# Side-chain edits in a minibinder against Paenibacillus YdeE

A helix-borne tryptophan marks the binding site on YdeE, a predicted AraC-type transcriptional regulator from Paenibacillus. It forms an aromatic patch with a tyrosine and two phenylalanines, which a 67-residue minibinder covers with its first helix. All structures and binding effects here are computed, and none is measured.

Target sequence: MKIERISKSAVQLIGVAARTSNQAEAGPEGKISGLWGSFFQTGIMQQPAIKPDKIYGLYTDYASDVNGEYTVVLGCETAEGDASSSGDNFTKVDIPASDYLVFTTKQGPIGSVVIEAWQEIWTYFQNSIETRTYTGDFELYDAVQFDPSNAVAKIYIAVS

Starting binder: STRMQILELKFVYFGPWDNKNLRILGVEARGGKSKADKAEIAALIQDFDAYEKEYKKELRRLERLLQ

Here is the predicted structure of the unmutated complex.
């Protein structure tokens, strides 16, 4: 798994959101699966001021740490100052400017490589001097040529 | 559009796949040794295989419509 450090400016998203936890997602009451359906049905990618080539899976509003509740947002980046303000079904969220460690997954079935990458990330931070800020962490998916049976994703972990 | 339907298919089926993998890991974390636990894992794998088969069938159908 490849690791890079970058600085990234703030990003504004519109999308759909759900409140969940890792415990909930490990059982039959998981919400992220259904949130993907809601993302497409709500028409986020068809909005005129949207950058539809990348889909963000944002983890934010952490109740505590990785063991607590959090909000997941599936969304697309907007052009600044041009997001529809009247989208009643759209969640608007800002990812603050931050430094990130960027973890690039292995290539393979997207669910497996993303889960494996998160497990490696959790282990990485147990042994690292770097400090997670929990200000917004996200998965980034390339929507242009996505093959879920053989994909790569990048996971951005906010650090100080 | 047909292109958007293909993209939706790819991402929507991603979520159910992730849920099945997480459920299998959850059963294994509980021990995974009882007859009931082993049956739950086997059922999840069968459901996943059937689900992926339907995904590939629908993907092929939509791809033909683009041609």
């Amino acid at each position: 798994m490849k690791i890079e450090r970058i600085s990234k400016s703030a990003v504004q998203l519109i999308g759909v959101a759900a409140r969940t936890s890792n415990q909930a997602e490990a059982g039959p009451e998981g919400k992220i699966s259904g949130l993907w359906g809601s993302f497409f049905q709500t028409g986020i990618m068809q909005q005129p001021a949207i950058k539809p080539d990348k889909i963000y899976g944002l983890y934010t509003d952490y109740a505590s740490d990785v063991n607590g509740e959090y909000t997941v947002v599936l969304g697309c980046e907007t052009a600044e100052g041009d997001a529809s303000s009247s989208g009643d079904n759209f969640t608007k969220v800002d990812i603050p400017a931050s430094d990130y460690l960027v973890f690039t997954t292995k290539q393979g079935p997207i669910g497996s490589v993303v889960i494996e990458a998160w497990q490696e990330i959790w282990t990485y931070f147990q042994n690292s001097i770097e400090t997670r800020t929990y200000t917004g962490d996200f998965e980034l998916y390339d929507a242009v040529q996505f093959d879920p049976s053989n994909a790569v994703a990048k996971i951005y972990i906010a650090v100080s | 559009s047909t292109r958007m339907q293909i993209l939706e298919l790819k991402f929507v089926y991603f979520g159910p796949w992730d849920n099945k993998n997480l459920r299998i890991l959850g059963v294994e974390a509980r021990g995974g040794k009882s007859k009931a636990d082993k049956a739950e894992i086997a059922a999840l794998i069968q459901d996943f295989d059937a689900y992926e088969k339907e995904y590939k069938k629908e993907l092929r159908r939509l791809e033909r419509l683009l041609q």

Each variant carries edits to the binder and is compared with the working design, the best found up to that point.

## The aromatic patch and its rim

The p.Lys10Trp edit replaces a lysine that contacts target Phe146 and Pro148 and hydrogen-bonds to the Phe146 backbone. Predicted binding is judged worse than that of the starting design. No reliable bound structure emerges, possibly because a rigid indole cannot reproduce the lysine's flexible reach to the backbone.

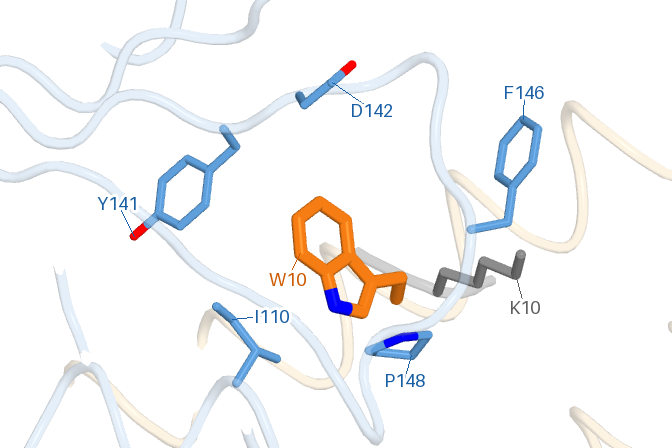
Binder edit p.Lys10Trp beside target Tyr141, Phe146 and Pro148, with the old side chain gray, the new one orange and target residues blue. Each close-up shows one of several predicted models, with close polar atoms joined by dashes; the discussion ignores those that don't recur across predictions.

In p.Phe11Tyr/p.Asn21Leu, the original phenylalanine sits among target Trp36, Phe40, Ile55, Tyr141 and Phe146, and the asparagine rests on target Ile115. The computed call is worse binding, with uncertain placement. Burying a hydroxyl may be costly, but either edit could be responsible.

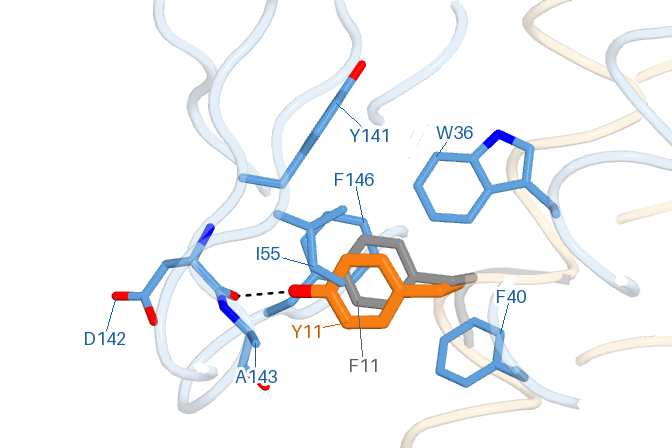
Binder edit p.Phe11Tyr among target Trp36, Phe40, Ile55, Tyr141 and Phe146.

The p.Gly15Leu edit adds a side chain where the binder only grazes target Ser33 and Trp36. When it is introduced, predicted binding declines. The complex is not reliably modelled, and leucine may crowd the target helix.

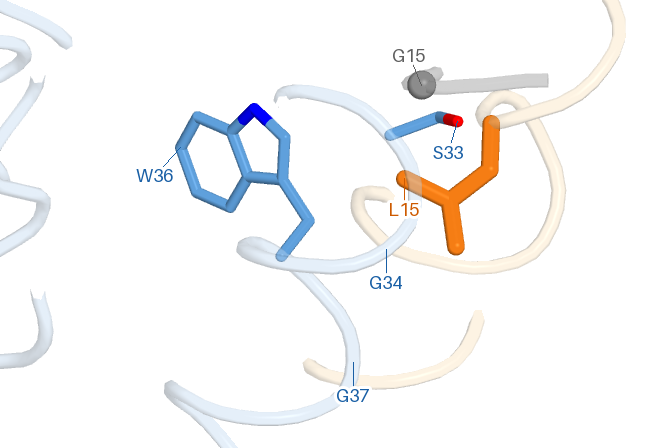
Binder edit p.Gly15Leu beside target Ser33, Trp36 and Gly37.

The p.Phe11Val/p.Leu22Ala variant shrinks both the ring in the aromatic patch and a leucine that contacts target Glu25 and Ile115. Predicted binding is weakened, and the binder's position is unresolved. Lost hydrophobic surface is a plausible cause, although the two edits cannot be separated.

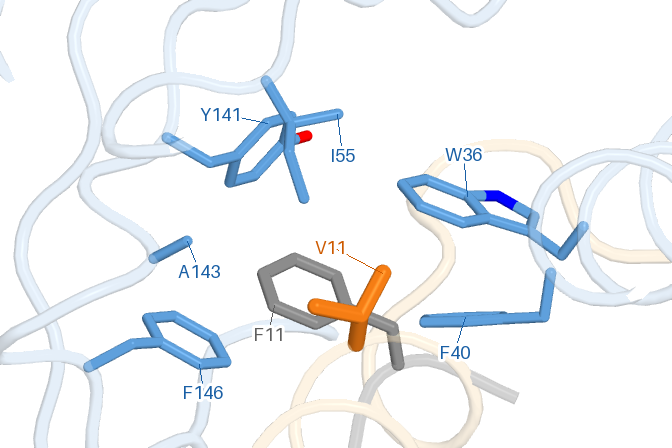
Binder edit p.Phe11Val among target Trp36, Phe40, Ile55 and Tyr141.

The p.Phe14Ile edit replaces a ring lying against target Trp36, Ile110, Gly111 and Tyr141. Its modelled binding is judged far better, and it becomes the working design. The isoleucine contacts target Trp36 and Phe146. Binder Tyr13 gains target Pro148 and binder Trp17 gains target Gly111, while binder Met4 loses target Met45. The smaller side chain may let the helix settle and engage these neighbors.

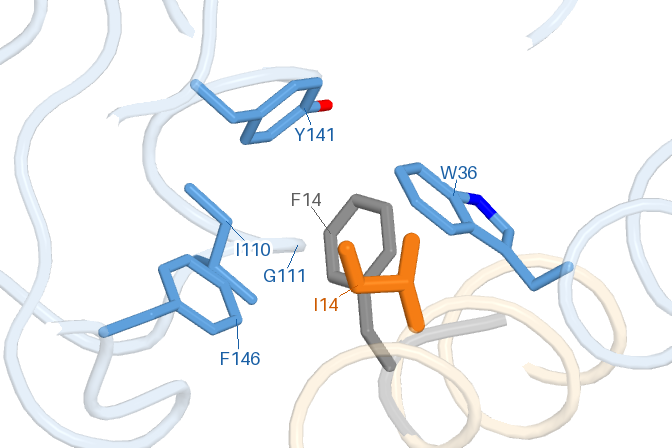
Binder edit p.Phe14Ile near target Trp36, Ile110, Tyr141 and Phe146.

The p.Phe11Asn edit removes the ring that now reaches target Ala143 as well as its earlier partners. The prediction is far worse binding, with no dependable bound arrangement. A short polar amide probably leaves this hydrophobic pocket underfilled.

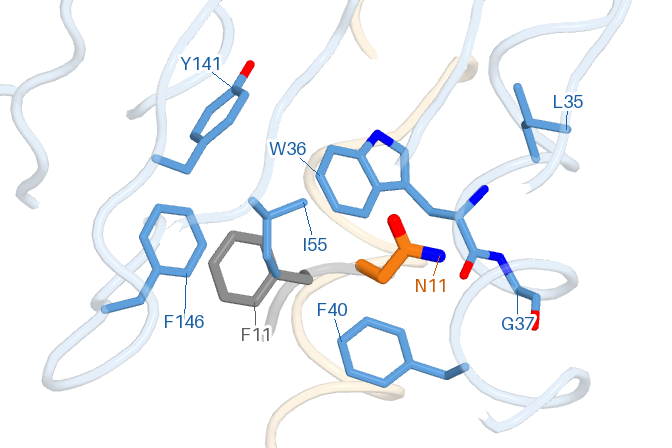
Binder edit p.Phe11Asn, laid onto the earlier design's pose, near target Trp36, Phe40 and Tyr141.

## The Pro28 loop and the Ile115 edge

The p.Arg23Val edit shortens a side chain that lies along target Ala26, Gly27 and Pro28. With it, predicted binding declines sharply and placement becomes uncertain. Valine is probably too short to cover the loop, and it is also less favorable in a helix.

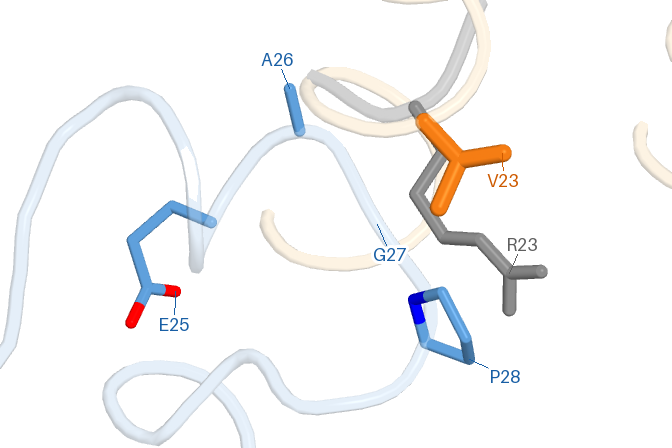
Binder edit p.Arg23Val, laid onto the earlier design's pose, beside target Ala26, Gly27 and Pro28.

In p.Val12Leu/p.Asn21Phe, the original valine skims target Trp36, Gly37 and Phe40, and the asparagine now only brushes target Ile115. Modelled binding is greatly weakened, and no trustworthy complex results. Added bulk at either position could obstruct the fit.

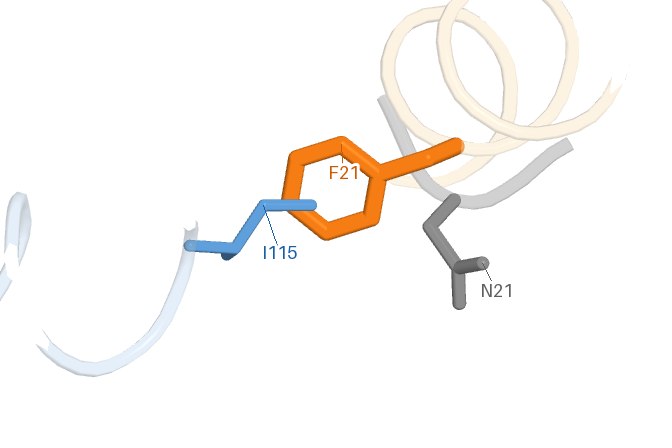
Binder edit p.Asn21Phe, laid onto the earlier design's pose, beside target Ile115.

The p.Asn21Leu edit alone alters that same light contact with target Ile115. Predicted binding is judged far worse, again without a settled position. Since leucine is close to asparagine in size, the polar amide may matter here despite its hydrophobic neighbor.

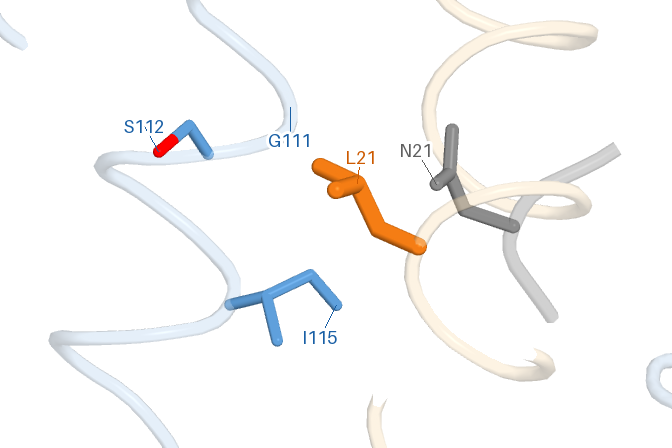
Binder edit p.Asn21Leu near target Gly111, Ser112 and Ile115.

The p.Asn19Arg edit replaces a residue that began hydrogen-bonded to the target Gly27 backbone but now only grazes target Ser33. The computed call is better binding, and the edit is carried forward. The arginine also only grazes that serine, so its own contacts do not explain the gain. Elsewhere, binder Trp17 meets target Ile110, binder Leu25 meets target Ile115, and binder Asn21 hydrogen-bonds to the target Gly111 backbone.

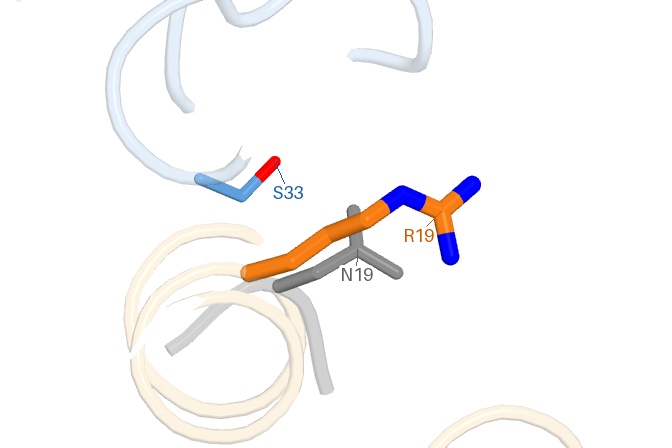
Binder edit p.Asn19Arg beside target Ser33.

## The helical turn facing Trp36 and Ser33

The p.Ile14Phe edit restores the original ring in place of the isoleucine contacting target Trp36 and Phe146. When it enters the working design, predicted binding declines steeply and the binder cannot be placed reliably. The ring appears to fit poorly on this version of the helix.

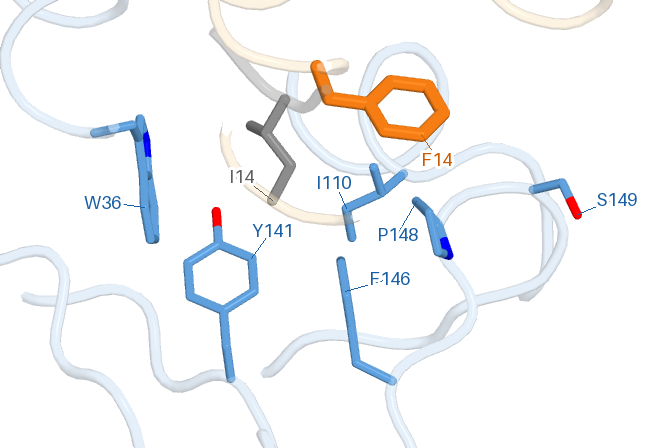
Binder edit p.Ile14Phe near target Trp36, Ile110, Tyr141 and Phe146.

The p.Ile14Phe/p.Pro16Ala variant pairs the same edit with replacement of a proline that lightly touches target Ser33. Predicted binding is improved, and both edits are retained. Binder Phe14 now contacts target Trp36, Ile110, Val114, Tyr141 and Phe146. Binder Arg19 gains a hydrogen bond to the target Pro28 backbone, while binder Phe11 loses target Ala143.

The alanine still only skims the serine, yet it is the sole difference from the preceding variant. Proline lacks a backbone NH and distorts helices, so its removal may let the helix seat the larger ring. Alanine is untested alongside binder Ile14.

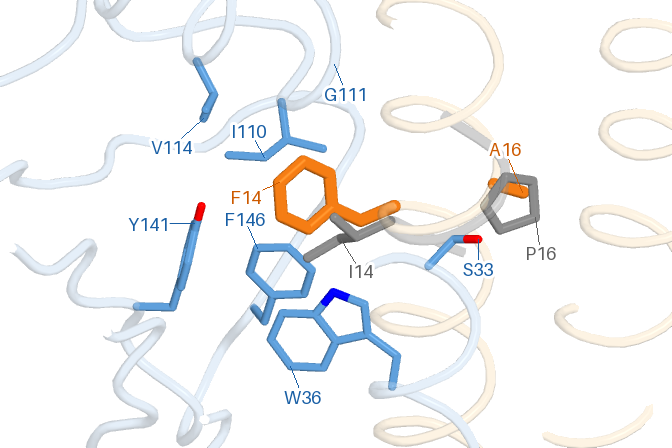
Binder edits p.Ile14Phe/p.Pro16Ala near target Ser33, Trp36, Ile110, Val114, Tyr141 and Phe146.

## Outlying contacts and the Trp36 pocket

The p.Tyr55Asp edit lies in the binder's second helix, where the tyrosine makes only marginal contact with target Pro148. Modelled binding is judged far worse, and the bound arrangement is uncertain. So light a contact hardly explains this, and the ring may instead support the binder's fold.

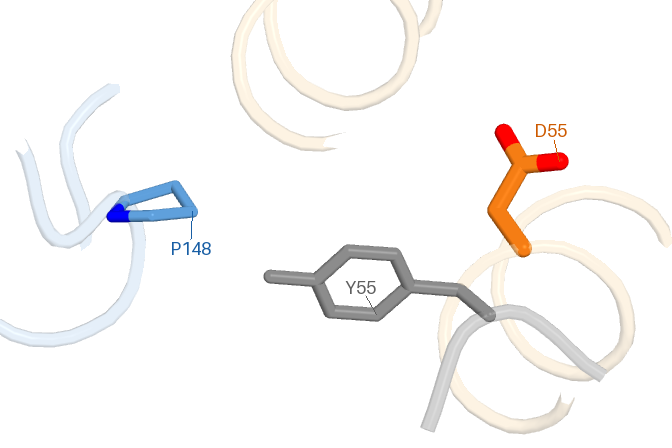
Binder edit p.Tyr55Asp near target Pro148.

The p.Gly26Leu edit enlarges a binder position that just reaches target Ala26. The prediction is far worse binding. The leucine rests against that alanine, but binder Arg23 loses target Gly27 and Pro28, suggesting that the bulk pushes helix and loop apart.

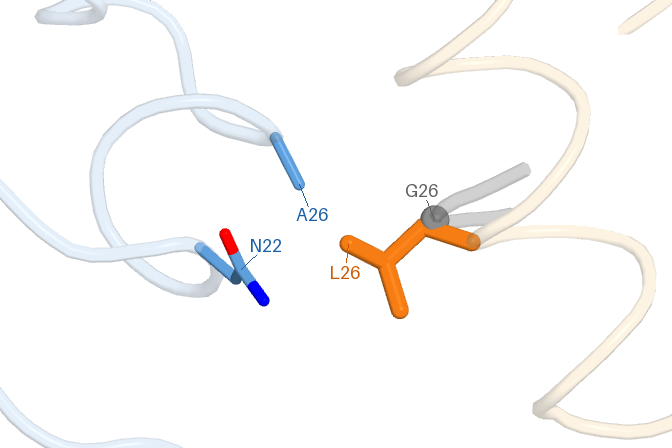
Binder edit p.Gly26Leu near target Asn22 and Ala26.

The p.Phe11Met edit replaces the ring enclosed by target Trp36, Phe40, Ile55, Tyr141 and Phe146. With it, predicted binding declines markedly. Methionine keeps the aromatic partners but misses target Ile55, and binder Phe14 loses target Val114. Hydrophobicity alone seems insufficient without the flat ring's shape.

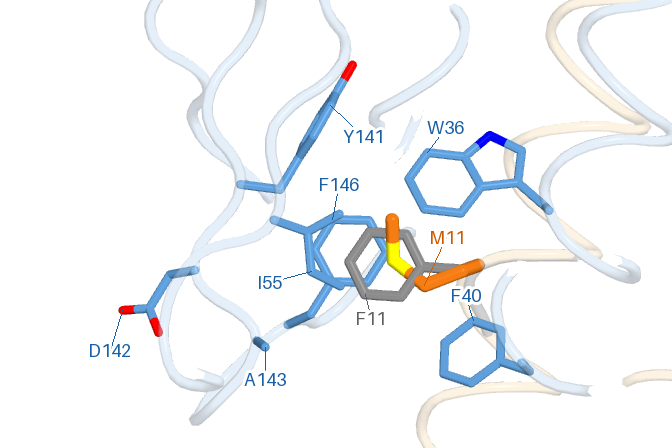
Binder edit p.Phe11Met among target Trp36, Phe40, Ile55, Tyr141 and Phe146.

The p.Gly15Gln edit places a polar side chain at the glycine skimming target Ser33 and Trp36. Computed binding is greatly weakened. Glutamine contacts both residues, and binder Arg19 gains a hydrogen bond to the target Glu25 backbone. However, binder Val12 and Phe14 lose target Trp36, and the latter also loses target Val114. Like leucine, glutamine probably acts as a wedge.

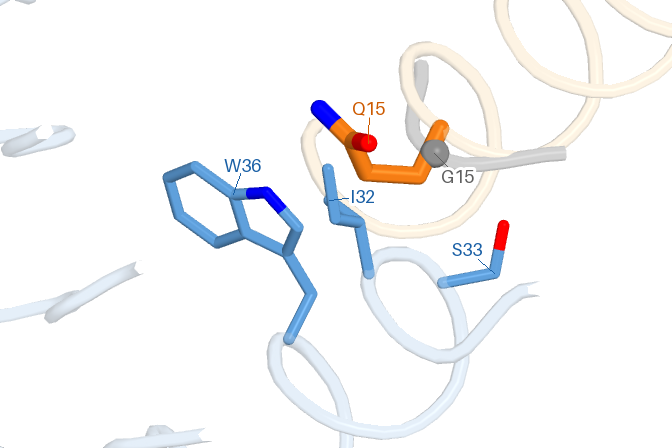
Binder edit p.Gly15Gln near target Ile32, Ser33 and Trp36.

The p.Tyr55Asn edit substitutes a neutral amide for the ring grazing target Pro148. Predicted binding is judged far worse, and the asparagine holds no persistent target contact. Binder Phe14 trades target Val114 for Gly111, and binder Arg19 gains contact with target Gly30 and a hydrogen bond to the Glu25 backbone. Binder Asn21 loses its hydrogen bond, and binder Leu25 leaves target Ile115. Both small polar replacements thus point to a supporting role for the tyrosine, beyond any effect of charge.

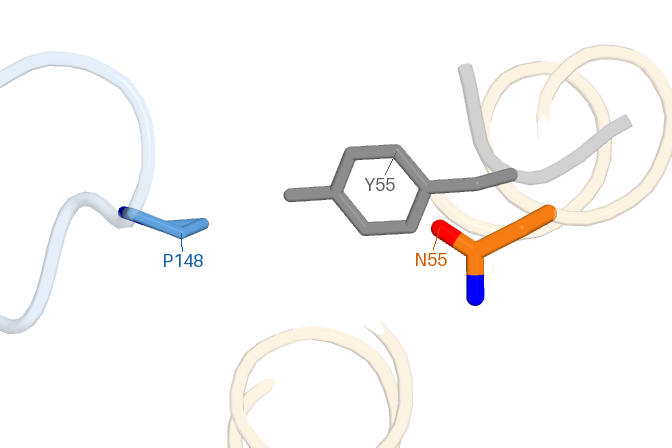
Binder edit p.Tyr55Asn near target Pro148.

## The complete interface

The best design is the p.Ile14Phe/p.Pro16Ala variant, which inherits binder Arg19. Because position 14 reverts, its net difference from the start is p.Pro16Ala/p.Asn19Arg. Its interface is modelled with confidence, and its predicted binding is far better than that of the starting design.

Final binder: STRMQILELKFVYFGAWDRKNLRILGVEARGGKSKADKAEIAALIQDFDAYEKEYKKELRRLERLLQ

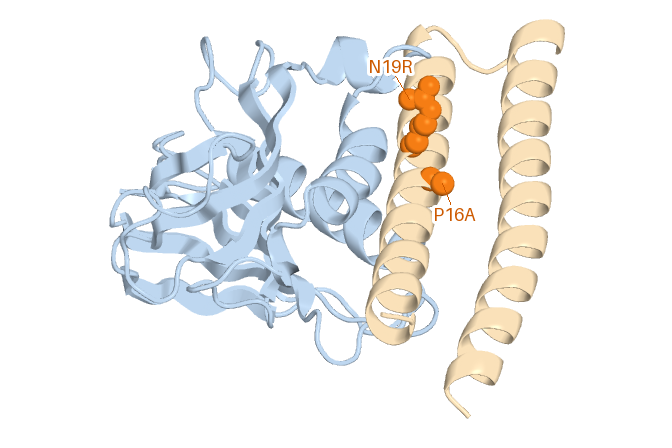
The final complex, with the target pale blue, the binder pale orange and side chains that differ from the start shown as orange spheres.

The predictions favor a helix that fills the patch around target Trp36 with phenylalanines at binder positions 11 and 14. Position 11 accepts neither methionine nor asparagine. Position 14 does better with isoleucine while proline occupies position 16, but phenylalanine paired with Ala16 surpasses that combination. Binder Met4, Leu7, Tyr13, Trp17 and Leu25 extend the nonpolar contact, although they are not varied here.

At the rim, the predictions favor polar side chains that reach the target backbone. Binder Lys10 bonds to target Phe146, binder Asn21 to target Gly111, and binder Arg19, in the final model, to target Pro28 and Gly30. Binder Arg23 supplies the length to lie along that loop.

Light contact is a poor guide to spare room. The predictions favor keeping glycine at binder positions 15 and 26 and tyrosine at 55, and avoiding hydrophobic replacements for the rim residues Lys10, Asn21 and Arg23.